Design review of a minibinder for a bacterial DUF7718 domain-containing protein

A tyrosine sat in a loop of the target, a bacterial DUF7718 domain-containing protein, between a strand bearing aromatic side chains and a helix rich in charged ones. The starting minibinder, 88 residues long, lay across this site mainly with its second and third helices. All structures and outcomes described here were predicted by computer, and none was measured.

Target sequence: MPKKEYKYPLTDIDVLHISFETKGGKLVQFSIRYRALIQSRWRTVLGVDNWYGTPHKHVYHKNGKEYKFPIYMDSQSAFDSMKSDIAQRYEKIKENYLYAT

Starting binder: QSLREKIIKLAKKYEKEGSEKTLESLYSALLMAIQRDAEDSGMSYESILKLNELTEKRYKEAKKNGKIKTVKDVLKFIDDIADEVLNQ

In silico complex, binder last:
């Protein structure tokens, strides 16, 4: 039942909100939320979690639309891969949030 | 650790270990690379979701039919999907 929550800053205006829970040393639940300061408001740009049983990526648009993509990895692999990917690609991810269709 | 670096590492691990789990991890990493390329090329998210569903369906069928046994098979499968996307 140990649950940890922390913020991992990328820049002054880009931050990851990370939570995870382990049982017996195994990752059972996690959430990564990339939040950015956009037009004076903190917005969730991208989310990754396994709340519904399997890892999923939640892609948000500035216009309020949300798209949900399965991640075909176990939860530990999904967590490690997505944390690293967001940390490396957050500028492109934010660009997609602002300008993609 | 970039996605490209992860793919190279998984391919090298397969050469040494040859495990089904490593092969599935390689497929997953390559599928993510295709999704990112489609996003970066301006494909709509509705179209990317359809591409995902089609790719996964075809991969499962290829595995069931014995066509996915090695790293080469996965790479060929992914290349074929990528070519199909780019040539539409």

Each design applied replacements to the incumbent, the best binder up to that point.

The first design made I48F in helix 3, where the isoleucine rested against target Phe69. The modelled interface deteriorated, and the start remained the incumbent. No reliable pose emerged, so crowding by the larger ring was only a possible cause.

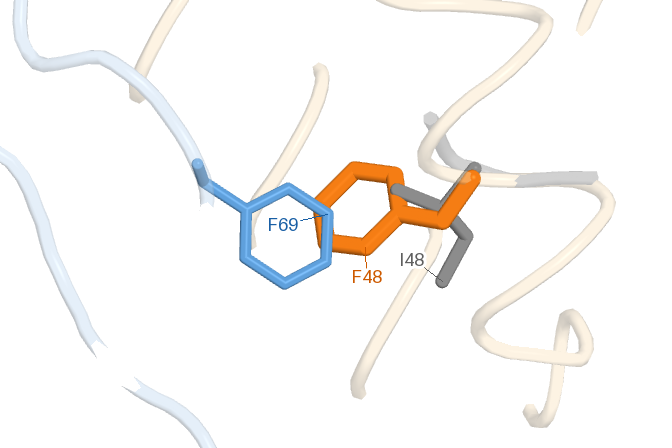
I48F beside target Phe69, with the old side chain gray, the new one orange and target residues blue. Only one of the repeated predictions is pictured each time, with dashes for its possible hydrogen bonds; the text follows the consensus of the predictions, so the two can differ.

E56H changed a helix 3 glutamate lying against target Tyr72. The modelled interface improved, and this design became the incumbent. Histidine kept the contact, although binder Tyr45 lost its hold on target Phe69. A largely neutral ring probably suited the tyrosine better than a carboxylate did.

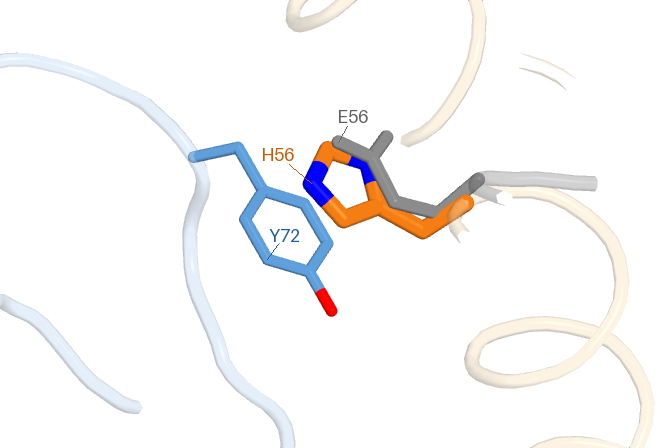
E56H with target Tyr72.

L31K, S44I and E46S came together. Binder Leu31 had leaned on target Tyr72, Ser44 had grazed target Thr101, and Glu46 had met target Tyr67. The modelled interface deteriorated sharply, and all three were dropped. Placing a charge at a hydrophobic contact may have hurt, but the pose was too uncertain to assign blame.

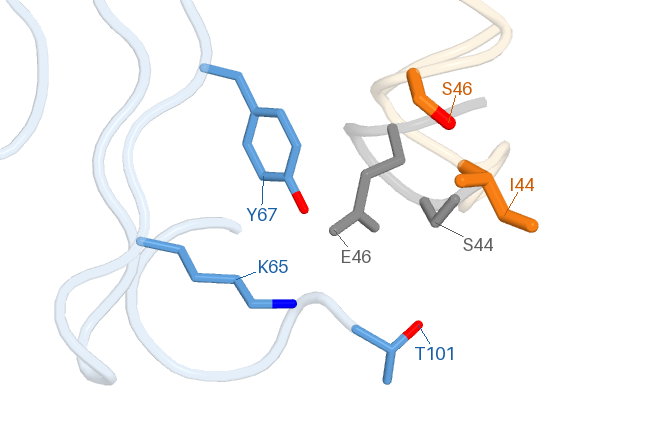
E46S and S44I with target Lys65, Tyr67 and Thr101.

M32T shortened a helix 2 methionine that reached target Met73 and Met82. The incumbent stayed, because the modelled interface deteriorated. Threonine only brushed Met73, and in this setting it seemed too short to fill the space.

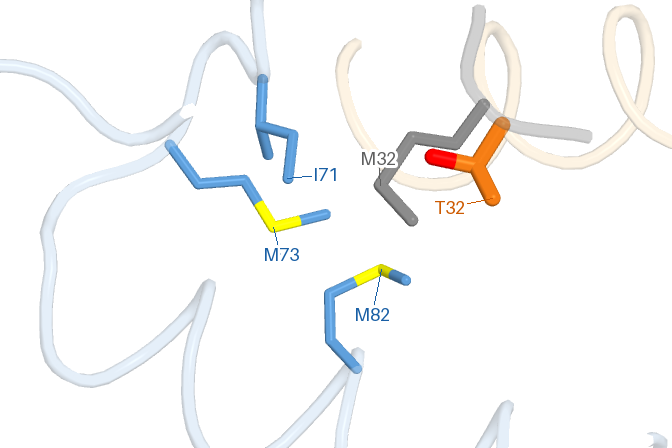
M32T with target Ile71, Met73 and Met82.

Next came Q1E, S44G and Y59L. Binder Gln1 and Ser44 had skimmed target Gln88 and Thr101 respectively, while binder Tyr59 had no regular partner. The modelled interface deteriorated, and the set was discarded. None of the new residues held the target. Binder Tyr45 regained target Phe69, but binder Ser28 lost its hydrogen bond to the backbone of target Tyr72, an indirect change that could not be traced to one replacement.

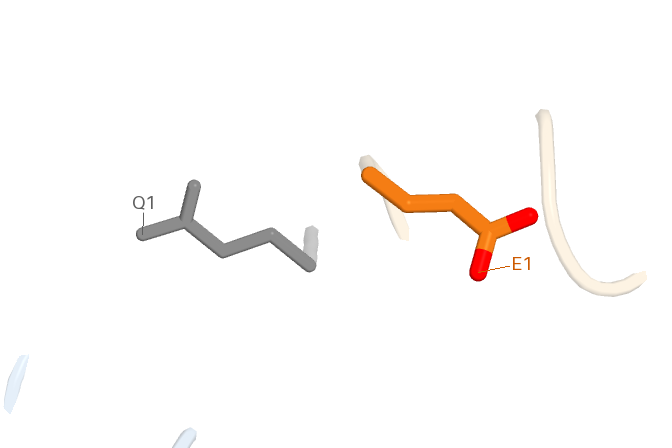
Q1E, with the old binder laid onto the new pose and no target residue near enough to draw.

Another design combined L31A, S44I and L49I, at binder positions that respectively lay against target Tyr72, just reached Thr101 and covered Phe69. It was set aside after the modelled interface deteriorated. Ile49 kept Phe69, but Ala31 and Ile44 had no lasting contacts, and binder Tyr45 left target Ala100. Losing the leucine beside Tyr72 was a plausible cost, though it was not isolated.

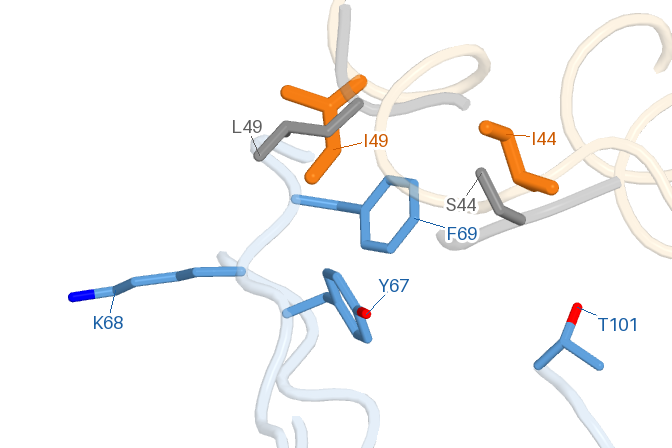
L49I and S44I with target Tyr67, Lys68, Phe69 and Thr101.

S2T altered a residue near the binder's N terminus with no consistent target contact. The modelled interface was essentially unchanged, and the incumbent stood. Threonine also stayed clear of the target. Binder Glu39 gained a salt bridge to target Arg89 and Tyr45 regained target Phe69, to no evident benefit.

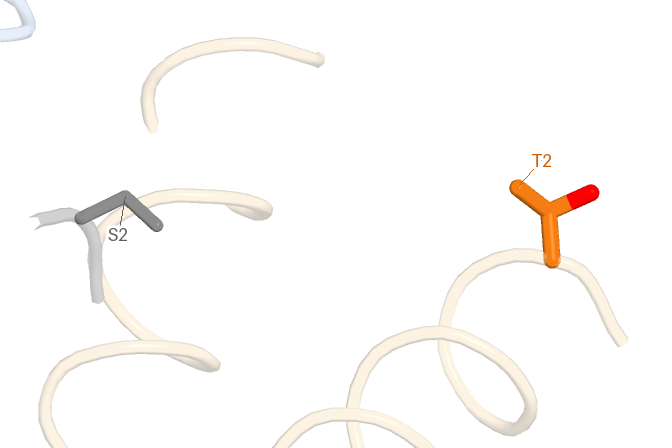
S2T, with the old binder laid onto the new pose and no target residue close enough to show.

L49E put a charge in place of the helix 3 leucine on target Phe69. The modelled interface held level, so the leucine was retained. Glutamate lay along target Tyr67 and Phe69 and hydrogen-bonded to the backbone of Lys68, while binder Gln35, Tyr45 and Asn52 also met Phe69. These gains may have merely offset the cost of partly burying a carboxylate.

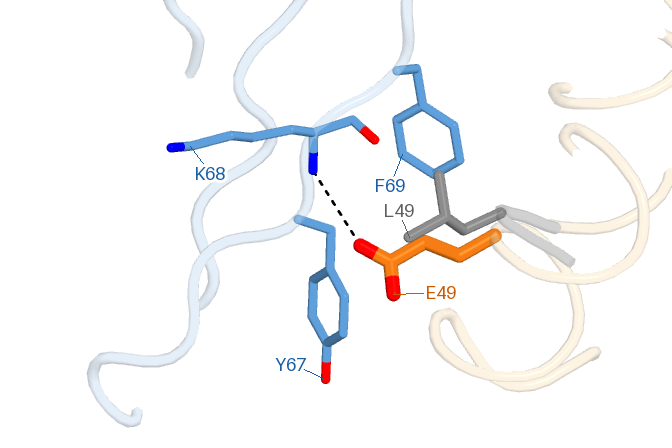
L49E with target Tyr67, Lys68 and Phe69.

Q1E, E39D and L49I were then combined. Binder Gln1 had glanced off target Gln88, Glu39 had loosely approached target Lys57, Val59 and Asn96, and Leu49 had covered target Phe69. The modelled interface deteriorated, leaving the incumbent in place. Without a trustworthy pose, there were no new contacts to explain why.

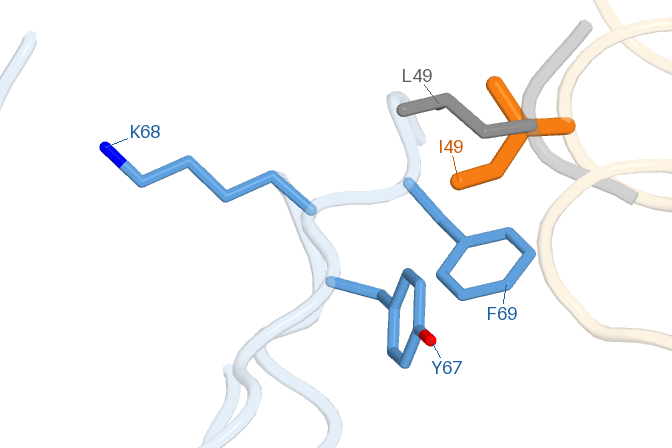
L49I with target Tyr67, Lys68 and Phe69.

K6R exchanged a helix 1 lysine that had no stable target partner in the incumbent. No real change in the modelled interface followed, and the replacement was not kept. Arginine preserved the charge and found no partner either, though binder Tyr45 returned to target Phe69.

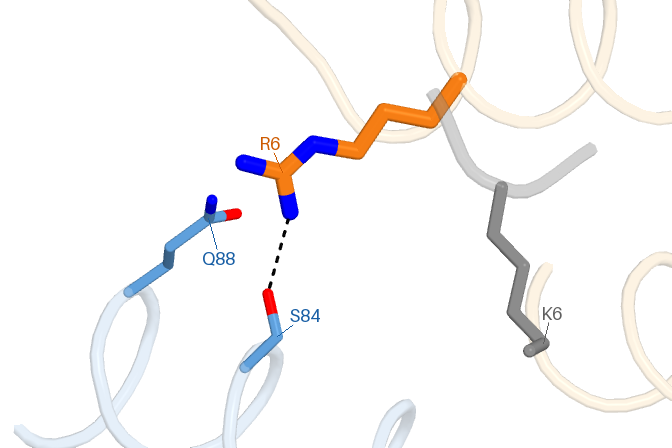
K6R with target Ser84 and Gln88, the old binder laid onto the new pose.

A29S, L31W and D40S all fell in helix 2. Ala29 had brushed target Met73, Leu31 had rested on target Tyr72, and Asp40 had formed a salt bridge with target Arg89 while lying against Lys92. The modelled interface deteriorated, and none was adopted. Ser29 still brushed Met73, but Trp31 and Ser40 lost their partners. Those losses probably outweighed new contacts from binder Glu39 to target Arg89 and from Tyr45 to target Phe69 and Asn96.

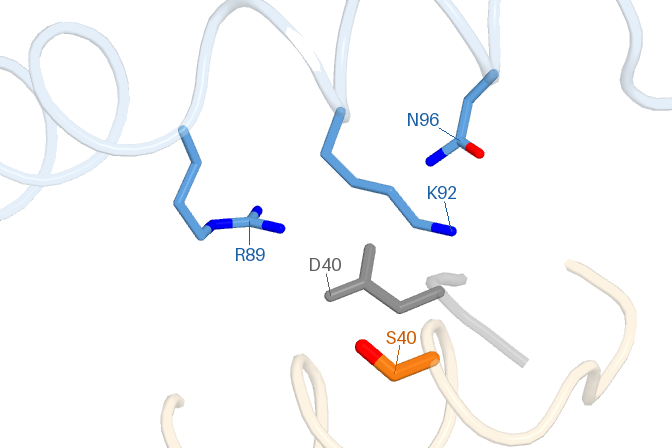
D40S with target Arg89, Lys92 and Asn96.

E39Q neutralized the helix 2 glutamate in loose contact with target Lys57, Val59 and Asn96. With it the modelled interface deteriorated, so glutamate stayed. Glutamine only grazed target Arg89 and Asn96. The negative charge had probably been useful among these basic residues even without a steady salt bridge.

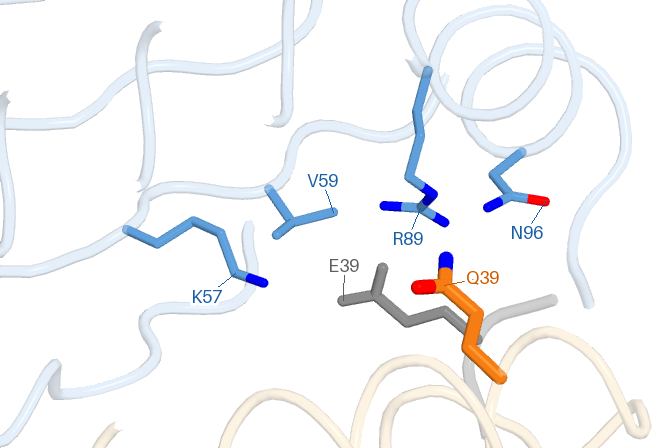
E39Q with target Lys57, Val59, Arg89 and Asn96.

R36N replaced a helix 2 arginine that made a salt bridge with target Asp85 but also pressed against the like-charged target Arg89. The modelled interface improved, giving a new incumbent. Asparagine hydrogen-bonded to both residues and still lay against Arg89, while binder Glu39 settled on target Asn96 and Tyr45 on target Phe69. An amide both donates and accepts hydrogen bonds, which likely let it serve the oppositely charged pair without repulsion.

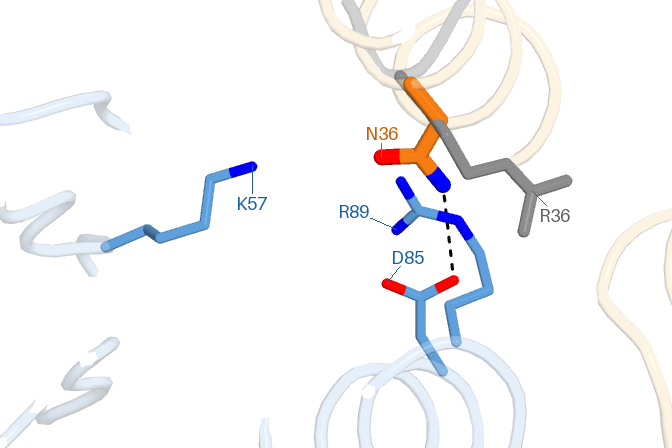
R36N with target Lys57, Asp85 and Arg89.

Y45N, L49E and H56E changed helix 3. Tyr45 had spread over target Val59, His61, Tyr67 and Phe69, Leu49 had met Phe69, and His56 had met target Tyr72. The incumbent survived, as the modelled interface deteriorated. Asn45 reached only Tyr67, Glu49 touched Tyr67 and Phe69, and Glu56 kept Tyr72. Binder Glu46 lost target Tyr67, and Glu39 lost target Asn96. Since L49E alone had been neutral, removing the two rings was the likelier cause.

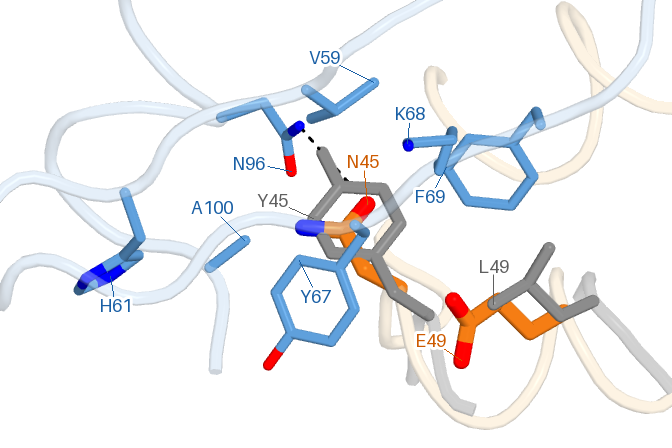
Y45N and L49E with target Val59, His61, Tyr67, Lys68, Phe69, Asn96 and Ala100.

S2T, K6L and S28G were made together. Binder Ser2 had skimmed target Gln88, and Lys6 now hydrogen-bonded to target Ser81. Binder Ser28 had bonded to the backbone of target Tyr72 and lain against Met73. The modelled interface improved greatly, and all three entered the incumbent. Thr2 brushed target Ser84 and Gln88, Leu6 rested on Ser77, and Gly28 lightly touched Tyr72 and Met73. Binder Ser25 gained hydrogen bonds to the side chain and backbone of target Asp74, and binder Tyr27 met Tyr72, though Glu39 left target Asn96. Glycine may have let helix 2 sit closer to the loop, but no design separated its effect from that of Leu6.

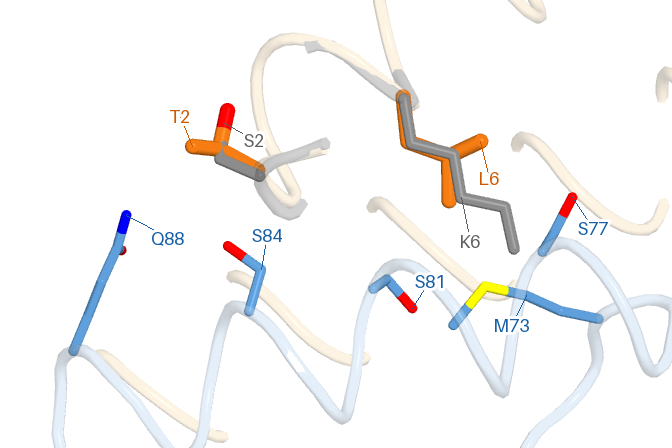
K6L and S2T with target Met73, Ser77, Ser81, Ser84 and Gln88, the old binder laid onto the new pose.

S25N, M32T and N52A followed. Binder Ser25 had held target Asp74, Met32 had nestled among target Ile71, Met73 and Met82, and Asn52 had grazed target Pro70 and Tyr72. Here the modelled interface improved, and the design took over as incumbent. Asn25 kept the bonds to Asp74, Thr32 retained only Met82, and Ala52 had no steady contact. These contacts did not explain the gain. M32T had been unfavorable alone, so either its new surroundings suited it or the other replacements compensated.

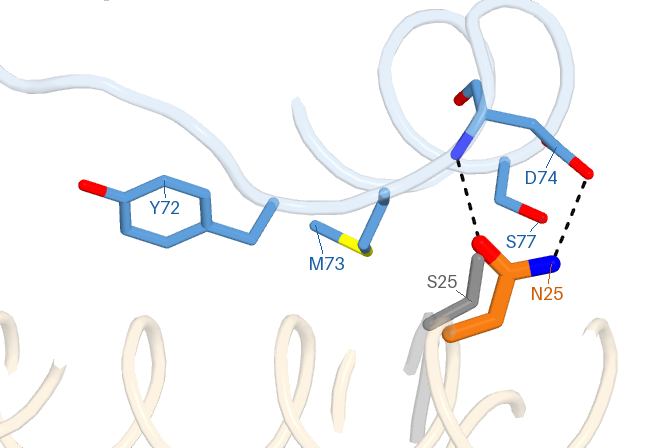
S25N with target Tyr72, Met73, Asp74 and Ser77.

N25S, N36R and H56E restored starting residues where the binder bonded to target Asp74, bridged Asp85 and Arg89, and lay on Tyr72, respectively. The modelled interface deteriorated severely, and the incumbent was kept. Ser25 lost Asp74 and only brushed Tyr72, Arg36 paired with Asp85 but again crowded Arg89, and Glu56 stayed on Tyr72. Binder Tyr27, Thr32 and Glu39 lost contacts, while Asp40 and Tyr45 gained some. Serine had previously held Asp74, so its loss probably reflected a wider shift, and the result fitted the earlier single replacements at 36 and 56.

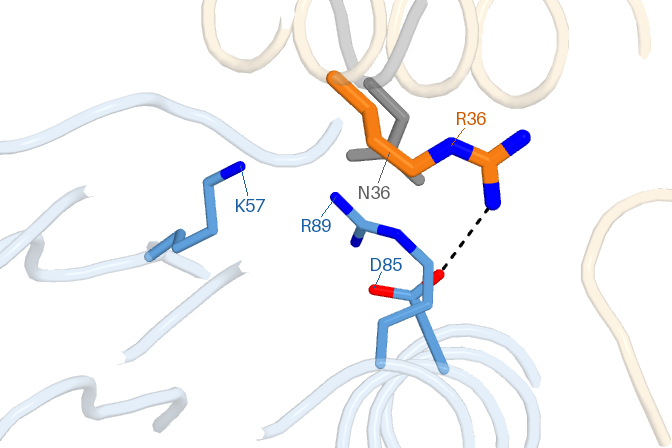
N36R with target Lys57, Asp85 and Arg89.

The best design was therefore the one carrying S2T, K6L, S25N, S28G, M32T, R36N, N52A and E56H. Its modelled interface was confidently predicted and greatly improved over the start.

Final binder: QTLRELIIKLAKKYEKEGSEKTLENLYGALLTAIQNDAEDSGMSYESILKLAELTHKRYKEAKKNGKIKTVKDVLKFIDDIADEVLNQ

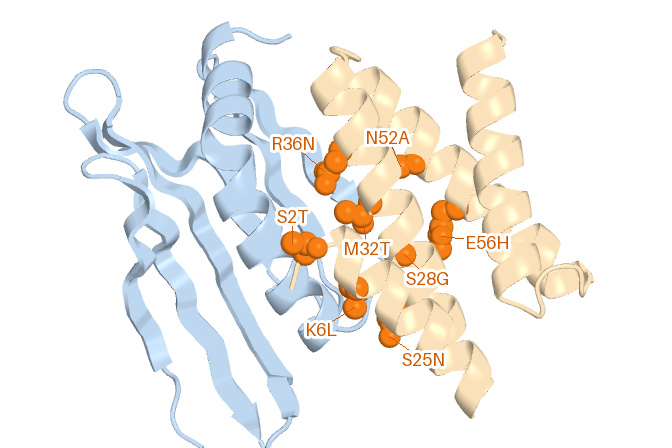
The final complex, with the target pale blue, the binder pale orange and side chains that differ from the start as orange spheres.

The predictions favored surrounding target Tyr72 with binder Tyr27, Leu31 and His56, with a hydrogen-bonding residue at binder position 25 for target Asp74. Gly28 beside that loop and Leu6 on target Ser77 were supported only as part of a group, as was Thr32 on target Met82. On the target's strands, binder Tyr45 covered Val59, Tyr67 and Phe69, with Ile48 and Leu49 also on Phe69, and position 49 tolerated glutamate. On the target's charged helix, the predictions favored a neutral amide at binder position 36 between Asp85 and Arg89, and acids at 39 and 40 facing Arg89.

They argued against arginine at binder position 36, glutamate at 56, phenylalanine at 48 and glutamine at 39. Less certainly, since these changes came only in groups, they also disfavored giving up binder Leu31, Asp40 or Tyr45.